# An antibody Fv against ribosomal protein bL21

## The starting design and how it sits

The starting design is an antibody Fv that sits against strands and an adjoining loop of bacterial large ribosomal subunit protein bL21. All structures and binding effects here are computed rather than measured.

Target sequence: MTQIAIVKTGGKQYKVKVGDKIKVEKLASEVGKTVMLDTLLIADGQTADLELGKPSLGEKVTAKILAQDKADKIKVIKYKNKTRYKRTIGHRQPFTQLEITKIA

Starting Fv, numbered sequentially along each chain: VH: EVQLVQSGAEVKKPGASVKVSCKASGYNITERIMHWVRQAPGQGLEWIGYIDLLLDQTTYRRKFQGRVTMTADTSTSTVYMELSSLRSEDTAVYYCARQHAKKHNKGFDYWGQGTLVTVSS VL: DVQVTQSPSSLSASVGDRVTITCRSSQSLIDSDGYNALSWYLHKPGKAPQLLIYEGSKRASGVPDRFSGSGSGTDFTLTISSLQPEDFATYYCQQGLNGRFTFGQGTKVEIK

Predicted starting complex, target first:
């Protein structure tokens, strides 16, 4: 078992290892850029290493931005004097997809 | 305040099993490693193994492999150690002990009060 | 696997004495990051053990500065600079390299 970390972003926590892909609350940086994530804990099961933050270890986990996605504007479809309006309300939160590239 | 409170003394016959509990308070057991250590009469401390609740992983000293099982109930913040096929040489005080969570610190910072297990005919 | 051996097995001392206890490991306790995986404990009958020293030389929280640890690799020493009445106990070293743990056999410090 390799290292794992618990990271915090967008008010949520994620248990990750290198290679994991996670979806988080939208971050401002561009696709292809590297970001550092606030890290609460790092552990290694083979060595019994454990480092718990108080409450944070700082930014110890590196991730690459894979995608940025936004809900589209909803086209309004009216059925009265026009052919058809279909109103689709955005049900998708903005999010950023990350790939974890390095822990510590 | 961190506390580890263990179950009471046990008297067992050879071949039986014993399950010792260790109830933790003052911290989240799912973020930590809990060790078990014993001391036979007139002997030193002997490491048995640990349970890592974050990684859902156990590691046992080779001599106990196959006879020891460590589990937890996170809803009651309790860790258990079960030792089977008991022999008279398993008579000892059994301790739970929490591993420190500072990088490179492998020390055990809090210990339970100990549970005497006596194995006799 | 890794064995640690303490010396002496016991000693007699008076309040105010300087006491040294050694711990020798069958292999180096330096981990992949260069830190010693060696701790020291105090243990009194009827009480739980108490962590004194970690990383070979670092005092645990709340431990008086009369306790010090030194050494690296295979040879480690616990020193009590001025023995106090509460220090009469059995002392253990413990290795924690590579997720495996071993205690020394202990050193009993008795009142002379």
């Amino acid at each position: 078992m390799t290292q794992i970390a618990i990271v915090k972003t967008g008010g949520k926590q994620y248990k990750v290892k290198v290679g994991d892909k996670i979806k988080v609350e939208k971050l401002a940086s561009e696709v292809g850029k590297t970001v550092m994530l606030d890290t609460l804990l790092i552990a290694d099961g083979q060595t019994a290493d454990l480092e718990l933050g108080k409450p944070s270890l700082g930014e110890k986990v590196t991730a690459k931005i894979l995608a940025q996605d936004k809900a589209d504007k909803i086209k309004v479809i009216k059925y009265k004097n026009k052919t058809r309006y279909k109103r689709t309300i955005g049900h998708r939160q903005p999010f950023t997809q990350l790939e974890i590239t390095k822990i510590a | 305040e961190v506390q580890l409170v263990q179950s009471g003394a046990e008297v067992k016959k050879p071949g039986a099993s014993v399950k010792v509990s260790c109830k933790a308070s003052g911290y989240n057991i799912t973020e930590r490693i809990m060790h078990w250590v014993r001391q036979a009469p007139g002997q030193g401390l002997e490491w048995i193994g640990y349970i890592d609740l974050l990684l859902d992983q156990t590691t046992y000293r080779r001599k106990f492999q196959g006879r020891v099982t460590m589990t937890a109930d996170t809803s009651t913040s309790t860790v258990y150690m079960e030792l089977s096929s008991l022999r008279s040489e398993d008579t000892a005080v059994y301790y739970c002990a929490r591993q420190h969570a500072k990088k490179h610190n492998k020390g055990f910072d809090y210990w339970g009060q100990g549970t005497l297990v006596t194995v006799s005919s | 696997d890794v064995q640690v051996t303490q010396s002496p097995s016991s000693l007699s001392a008076s309040v105010g004495d300087r006491v040294t206890i050694t711990c020798r490991s069958s292999q180096s306790l330096i981990d992949s990051d260069g830190y010693n995986a060696l701790s020291w404990y105090l243990h009194k009958p009827g009480k739980a053990p108490q962590l004194l020293i970690y990383e070979g030389s670092k005092r645990a929280s709340g431990v008086p500065d009369r306790f010090s640890g030194s050494g690296s690799g295979t040879d480690f020493t616990l020193t009590i600079s001025s023995l106090q009445p509460e220090d009469f106990a059995t002392y253990y070293c413990q290795q924690g390299l590579n997720g495996r743990f071993t205690f020394g056999q202990g050193t009993k410090v008795e009142i002379k």

Heavy-chain CDR-H1 and CDR-H2 cover the target's nonpolar Ile4, Ile6, Leu41, Ala48 and Leu50. CDR-H3 follows the target from Thr47 to Leu52, with heavy-chain Gln99 hydrogen-bonding to the target's Ala48 backbone and heavy-chain Lys106 forming a salt bridge with target Asp49. Light-chain CDR-L3 meets target Thr47 and Ala48.

## CDR-H1 and its neighbors

Grafting heavy-chain I33V and L54Y onto the starting design, the initial baseline, loosens its predicted grip on the target. In the baseline, Ile33 rests on target Ala48 and Leu50, and Leu54 on target Ile4, Ile6 and Leu41. Valine shortens one side chain and tyrosine enlarges the other, but the mutant cannot be placed reliably and either swap could be responsible. Neither is kept.

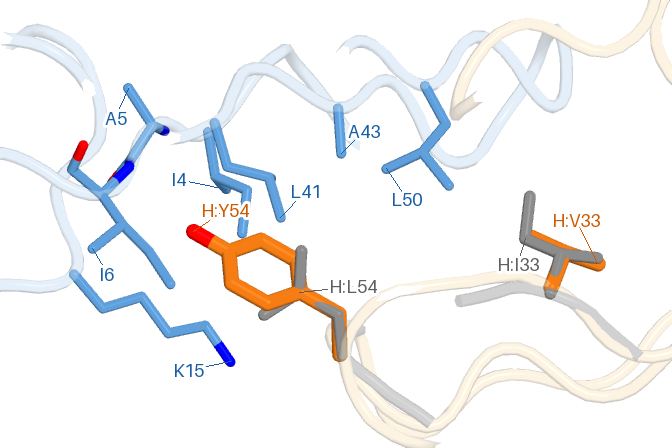
Heavy-chain L54Y and I33V overlaid on the baseline pose near target Ile4, Ile6, Leu41 and Leu50, with old side chains gray, new ones orange and target residues blue. Only one of the repeated predictions is pictured each time, with dashes for its possible hydrogen bonds; the text follows the consensus of the predictions, so the two can differ.

Taken on its own, heavy-chain E31Y appears to favor binding in the model. Glu31 contacts only target Leu41, whereas tyrosine reaches target Ile6 as well. An aromatic ring probably suits this hydrophobic patch better than a carboxylate, which is costly to pull out of water. This mutant becomes the baseline.

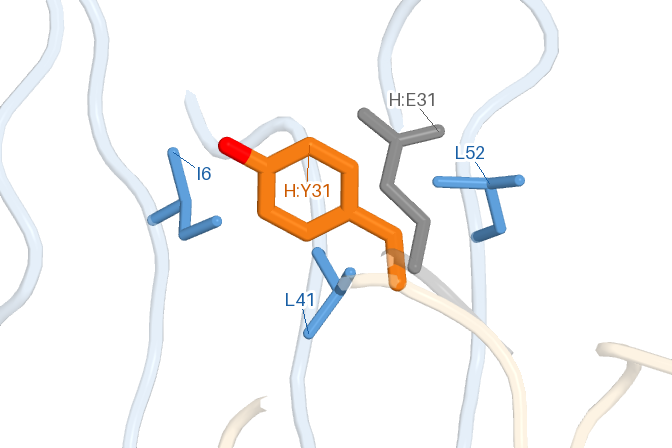
Heavy-chain E31Y beside target Ile6, Leu41 and Leu52.

The predicted affinity conferred by heavy-chain Y31D and L55I trails that of the baseline. Aspartate puts a short, charged side chain where the ring covers target Ile6 and Leu41, and isoleucine moves the branch point of the residue lying on target Ile4. Either could spoil the fit, though no dependable structure shows how. Both swaps are dropped.

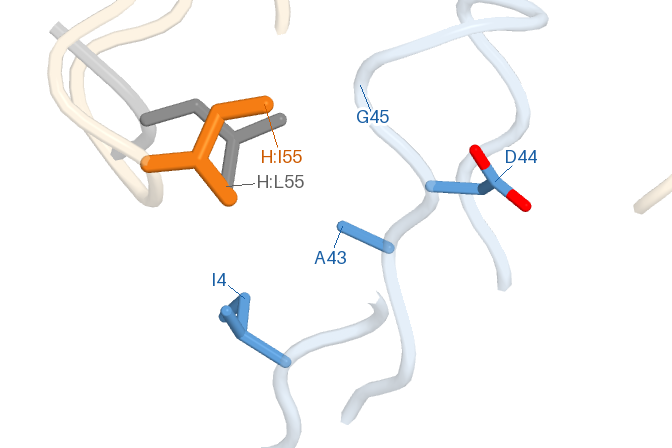
Heavy-chain L55I near target Ile4, Ala43 and Gly45.

Carrying heavy-chain R32G and K102R, the Fv is predicted to be a far weaker binder than the baseline. Arg32 only grazes target Leu50 and Leu52, and Lys102 just brushes target Leu50, so these contacts do not explain the drop. Glycine may make CDR-H1 too flexible, but the mutant's placement is uncertain and the swaps are not separated. The baseline stands.

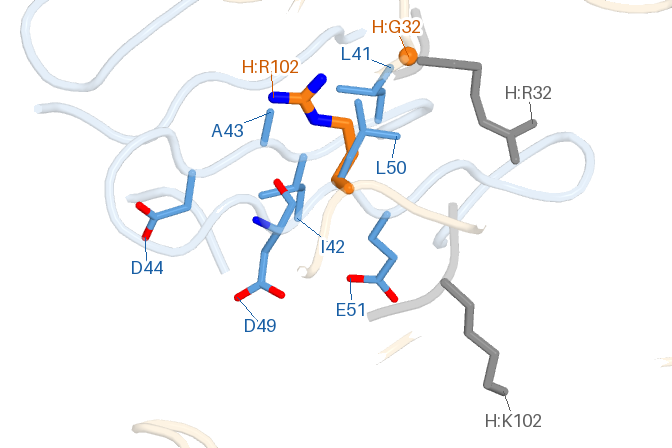
Heavy-chain K102R and R32G overlaid on the baseline pose near target Leu41, Asp49, Leu50 and Glu51.

Per the model, heavy-chain Y31K probably lowers affinity for the target sharply. It removes the ring that lies on target Ile6 and Leu41, and no convincing complex emerges. Lysine and glutamate both fare worse than tyrosine here, which suggests that the patch prefers a broad nonpolar surface to a charge of either sign. Tyr31 stays.

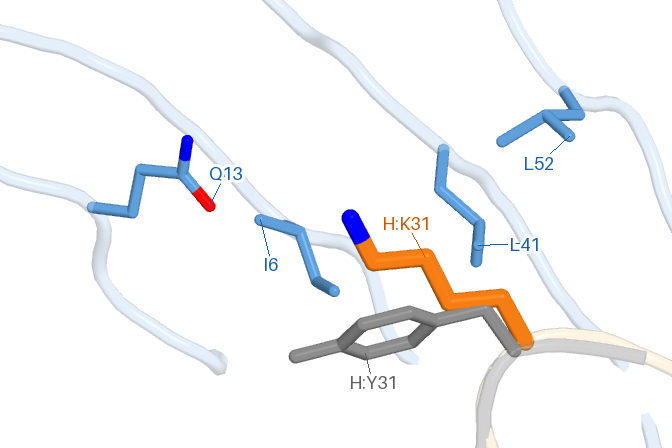
Heavy-chain Y31K with target Ile6, Gln13, Leu41 and Leu52.

## CDR-H3 and the strand edge

Grafting heavy-chain A101G and light-chain N98R onto the baseline greatly loosens its modelled grip. Ala101 nestles against target Leu50 and Leu52 and shares a backbone hydrogen bond with the latter, while Asn98 only skims target Gln46 and Thr47. Glycine gives up the packing methyl group and may unsettle that bond, and arginine adds bulk and charge. With no reliable pose, the cause remains open, and neither swap is kept.

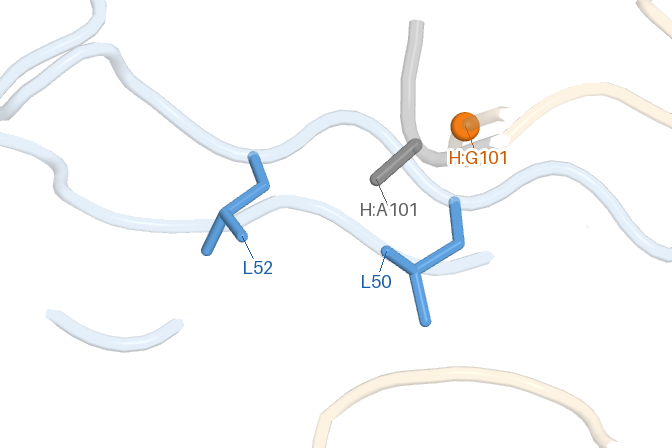
Heavy-chain A101G overlaid on the baseline pose beside target Leu50 and Leu52.

Taken as a pair, heavy-chain L55H and K103T appear to strongly disfavor binding in the model. Leu55 contacts target Ile4, and Lys103 lies along target Glu51. Histidine is more polar than leucine, and threonine lacks both lysine's reach and its positive charge. Both changes could matter, but the mutant's contacts cannot be assigned with confidence. It is set aside.

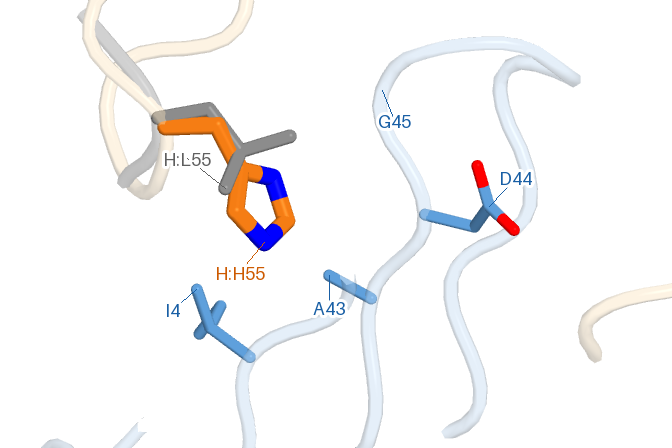
Heavy-chain L55H overlaid on the baseline pose near target Ile4, Ala43 and Asp44.

## Around CDR-H2 and the hydrophobic face

The computed affinity conferred by heavy-chain L55N falls far short of the baseline's. Asparagine is close to leucine in size but offers target Ile4 a polar amide. Loss of hydrophobic packing is therefore the likely cause, although the mutant has no trustworthy pose to confirm it. Leu55 is retained.

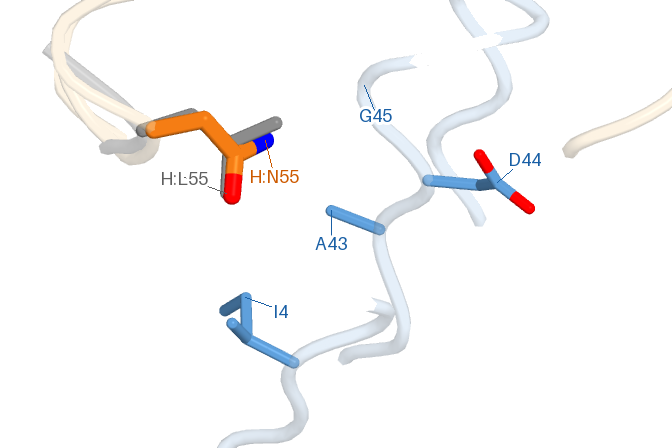
Heavy-chain L55N overlaid on the baseline pose near target Ile4, Ala43 and Gly45.

Carrying heavy-chain D52F and Q57L, the Fv is predicted to be a far stronger binder than the baseline. Asp52 has no lasting contact with the target, whereas phenylalanine settles onto target Ala43. Leu57 still leans on target Gly45 but gives up glutamine's hydrogen bond to that backbone, and heavy-chain Leu54 loses touch with target Ile4. Added nonpolar burial plausibly outweighs these losses, though neither swap can be credited alone. Both join Tyr31 in the new baseline.

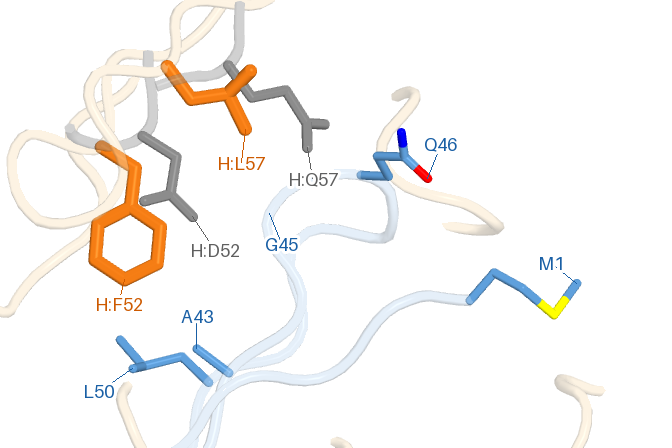
Heavy-chain Q57L and D52F with target Ala43, Gly45, Gln46 and Leu50.

Per the model, heavy-chain R32L probably lowers affinity for the target. Arginine's glancing contacts with target Leu50 and Leu52 disappear, and leucine makes no steady ones. Elsewhere, packing is lost between heavy-chain Leu54 and target Ile6, and between heavy-chain Lys106 and target Asp49. Arg32 may help position the loops, which would also fit the earlier glycine mutant, and it stays.

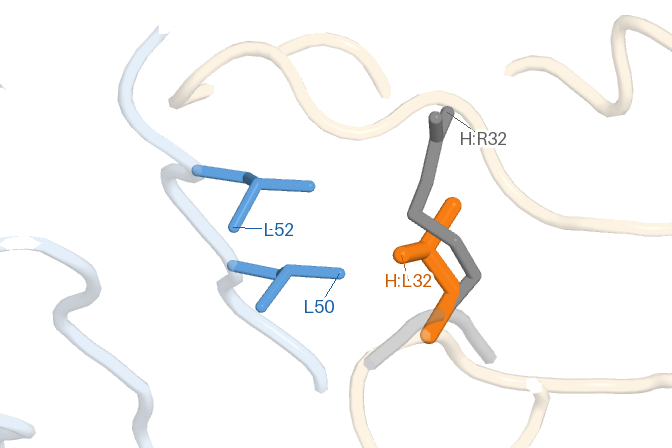
Heavy-chain R32L near target Leu50 and Leu52.

Grafting heavy-chain L54W and A101M onto the baseline severely weakens its predicted hold. Tryptophan keeps leucine's contacts with target Ile6, Lys15 and Leu41 and adds target Ile4, Ala5 and Ala43. Methionine preserves the backbone bond and packing with target Leu52 but trades target Leu50 for target Lys54, and heavy-chain Lys106 stops packing against target Asp49. One or both larger side chains may disturb how the Fv sits, despite touching more of the target. The pair is dropped.

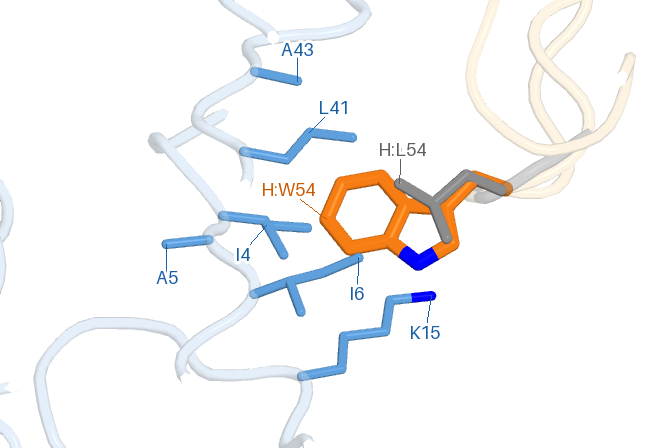
Heavy-chain L54W among target Ile4, Ala5, Ile6, Lys15, Leu41 and Ala43.

Taken on its own, heavy-chain L54F appears roughly binding-neutral in the model. Phenylalanine retains leucine's packing and the backbone hydrogen bond to target Lys15, and also reaches target Ile4 and Ala43. The wider contact brings no clear gain, perhaps because leucine already covers the useful surface. The baseline keeps Leu54.

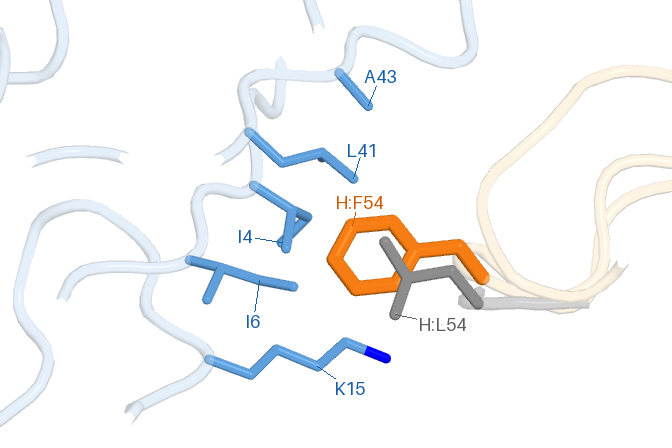
Heavy-chain L54F among target Ile4, Ile6, Lys15, Leu41 and Ala43.

## The target loop around Thr47

The modelled affinity conferred by light-chain G99H trails the baseline's by a wide margin. Gly99 forms a backbone-to-backbone hydrogen bond with target Thr47, while the mutant finds no credible binding arrangement. This close approach may leave no room for a side chain, or may need a backbone shape that glycine adopts most easily. Gly99 remains.

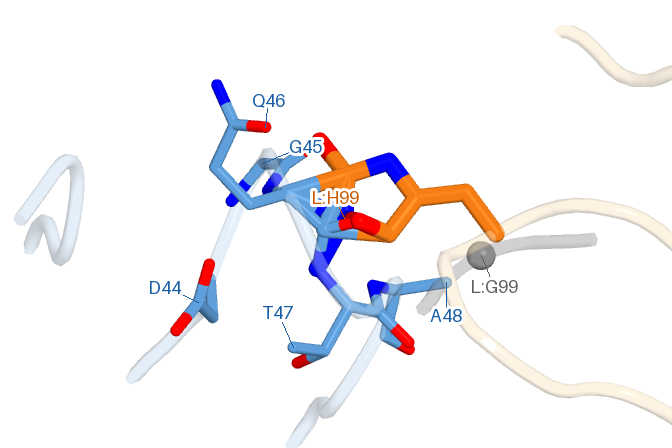
Light-chain G99H beside target Gly45, Gln46, Thr47 and Ala48.

Carrying heavy-chain Y50L and K102M, the Fv is expected to bind about as well as the baseline. Tyr50 hydrogen-bonds to the backbone of target Gly45 and presses on target Ala48; leucine loses the bond and scarcely reaches that alanine. Met102, like the lysine it replaces, only brushes target Leu50. The tyrosine contacts may be dispensable, unless methionine offsets their loss. Neither swap is carried forward.

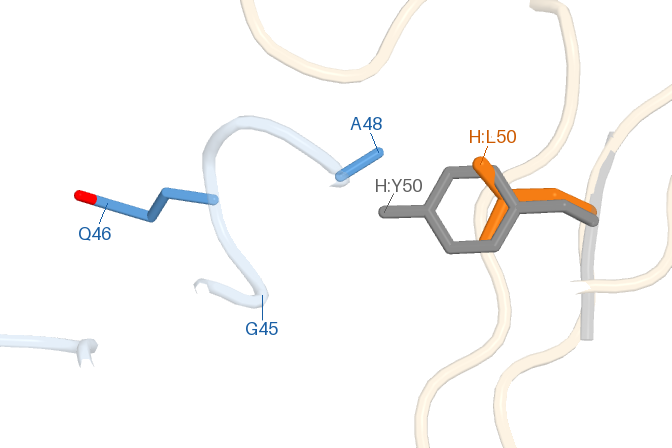
Heavy-chain Y50L near target Gly45, Gln46 and Ala48.

Per the model, light-chain G99H with F101W probably lowers affinity a great deal. In the baseline, Gly99 bonds to target Thr47 and Phe101 rests on target Ala48, but the mutant's position is unresolved. G99H alone already gives a large predicted loss, so this shows only that the bigger ring does not rescue it. The baseline is unchanged.

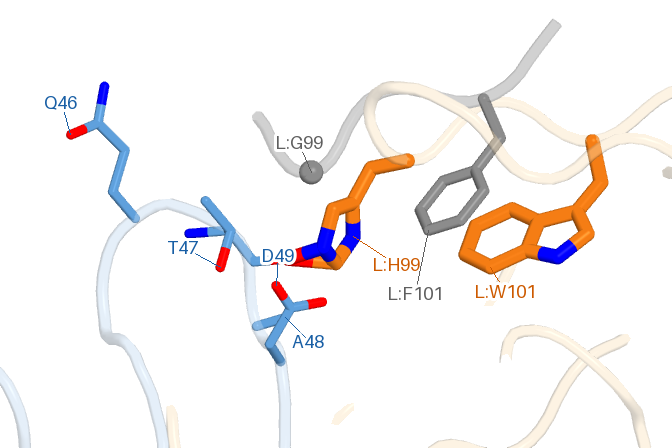
Light-chain G99H and F101W with target Gln46, Thr47, Ala48 and Asp49.

## The whole interface

The best design of the series carries heavy-chain E31Y, D52F and Q57L. It is predicted to bind far better than the starting design, and its interface is modelled with confidence.

Final Fv: VH: EVQLVQSGAEVKKPGASVKVSCKASGYNITYRIMHWVRQAPGQGLEWIGYIFLLLDLTTYRRKFQGRVTMTADTSTSTVYMELSSLRSEDTAVYYCARQHAKKHNKGFDYWGQGTLVTVSS VL: DVQVTQSPSSLSASVGDRVTITCRSSQSLIDSDGYNALSWYLHKPGKAPQLLIYEGSKRASGVPDRFSGSGSGTDFTLTISSLQPEDFATYYCQQGLNGRFTFGQGTKVEIK

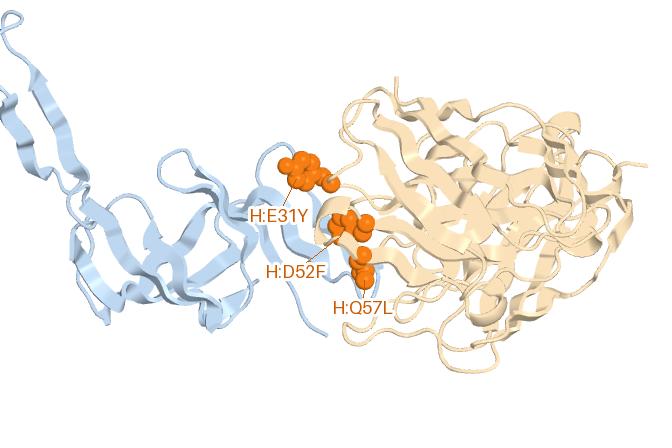
The final complex, with the target pale blue, the Fv pale orange and side chains that differ from the start as orange spheres.

The predictions favor nonpolar cover for the target's hydrophobic face: heavy-chain Tyr31 on target Ile6 and Leu41, heavy-chain Leu55 on target Ile4, and the heavy-chain Phe52 and Leu57 pair on target Ala43 and Gly45. Heavy-chain position 54 accepts leucine or phenylalanine.

Where the backbones meet, the favored design has small residues, light-chain Gly99 and heavy-chain Ala101, although the alanine is changed only in paired swaps. It also retains heavy-chain Arg32 and Ile33, along with the polar contacts of heavy-chain Gln99 and Lys106, which no mutant tests.

The predictions argue against charge at heavy-chain position 31, a polar residue at heavy-chain 55, replacing heavy-chain Arg32, bulk at light-chain 99, and enlarging heavy-chain 54 and 101 together.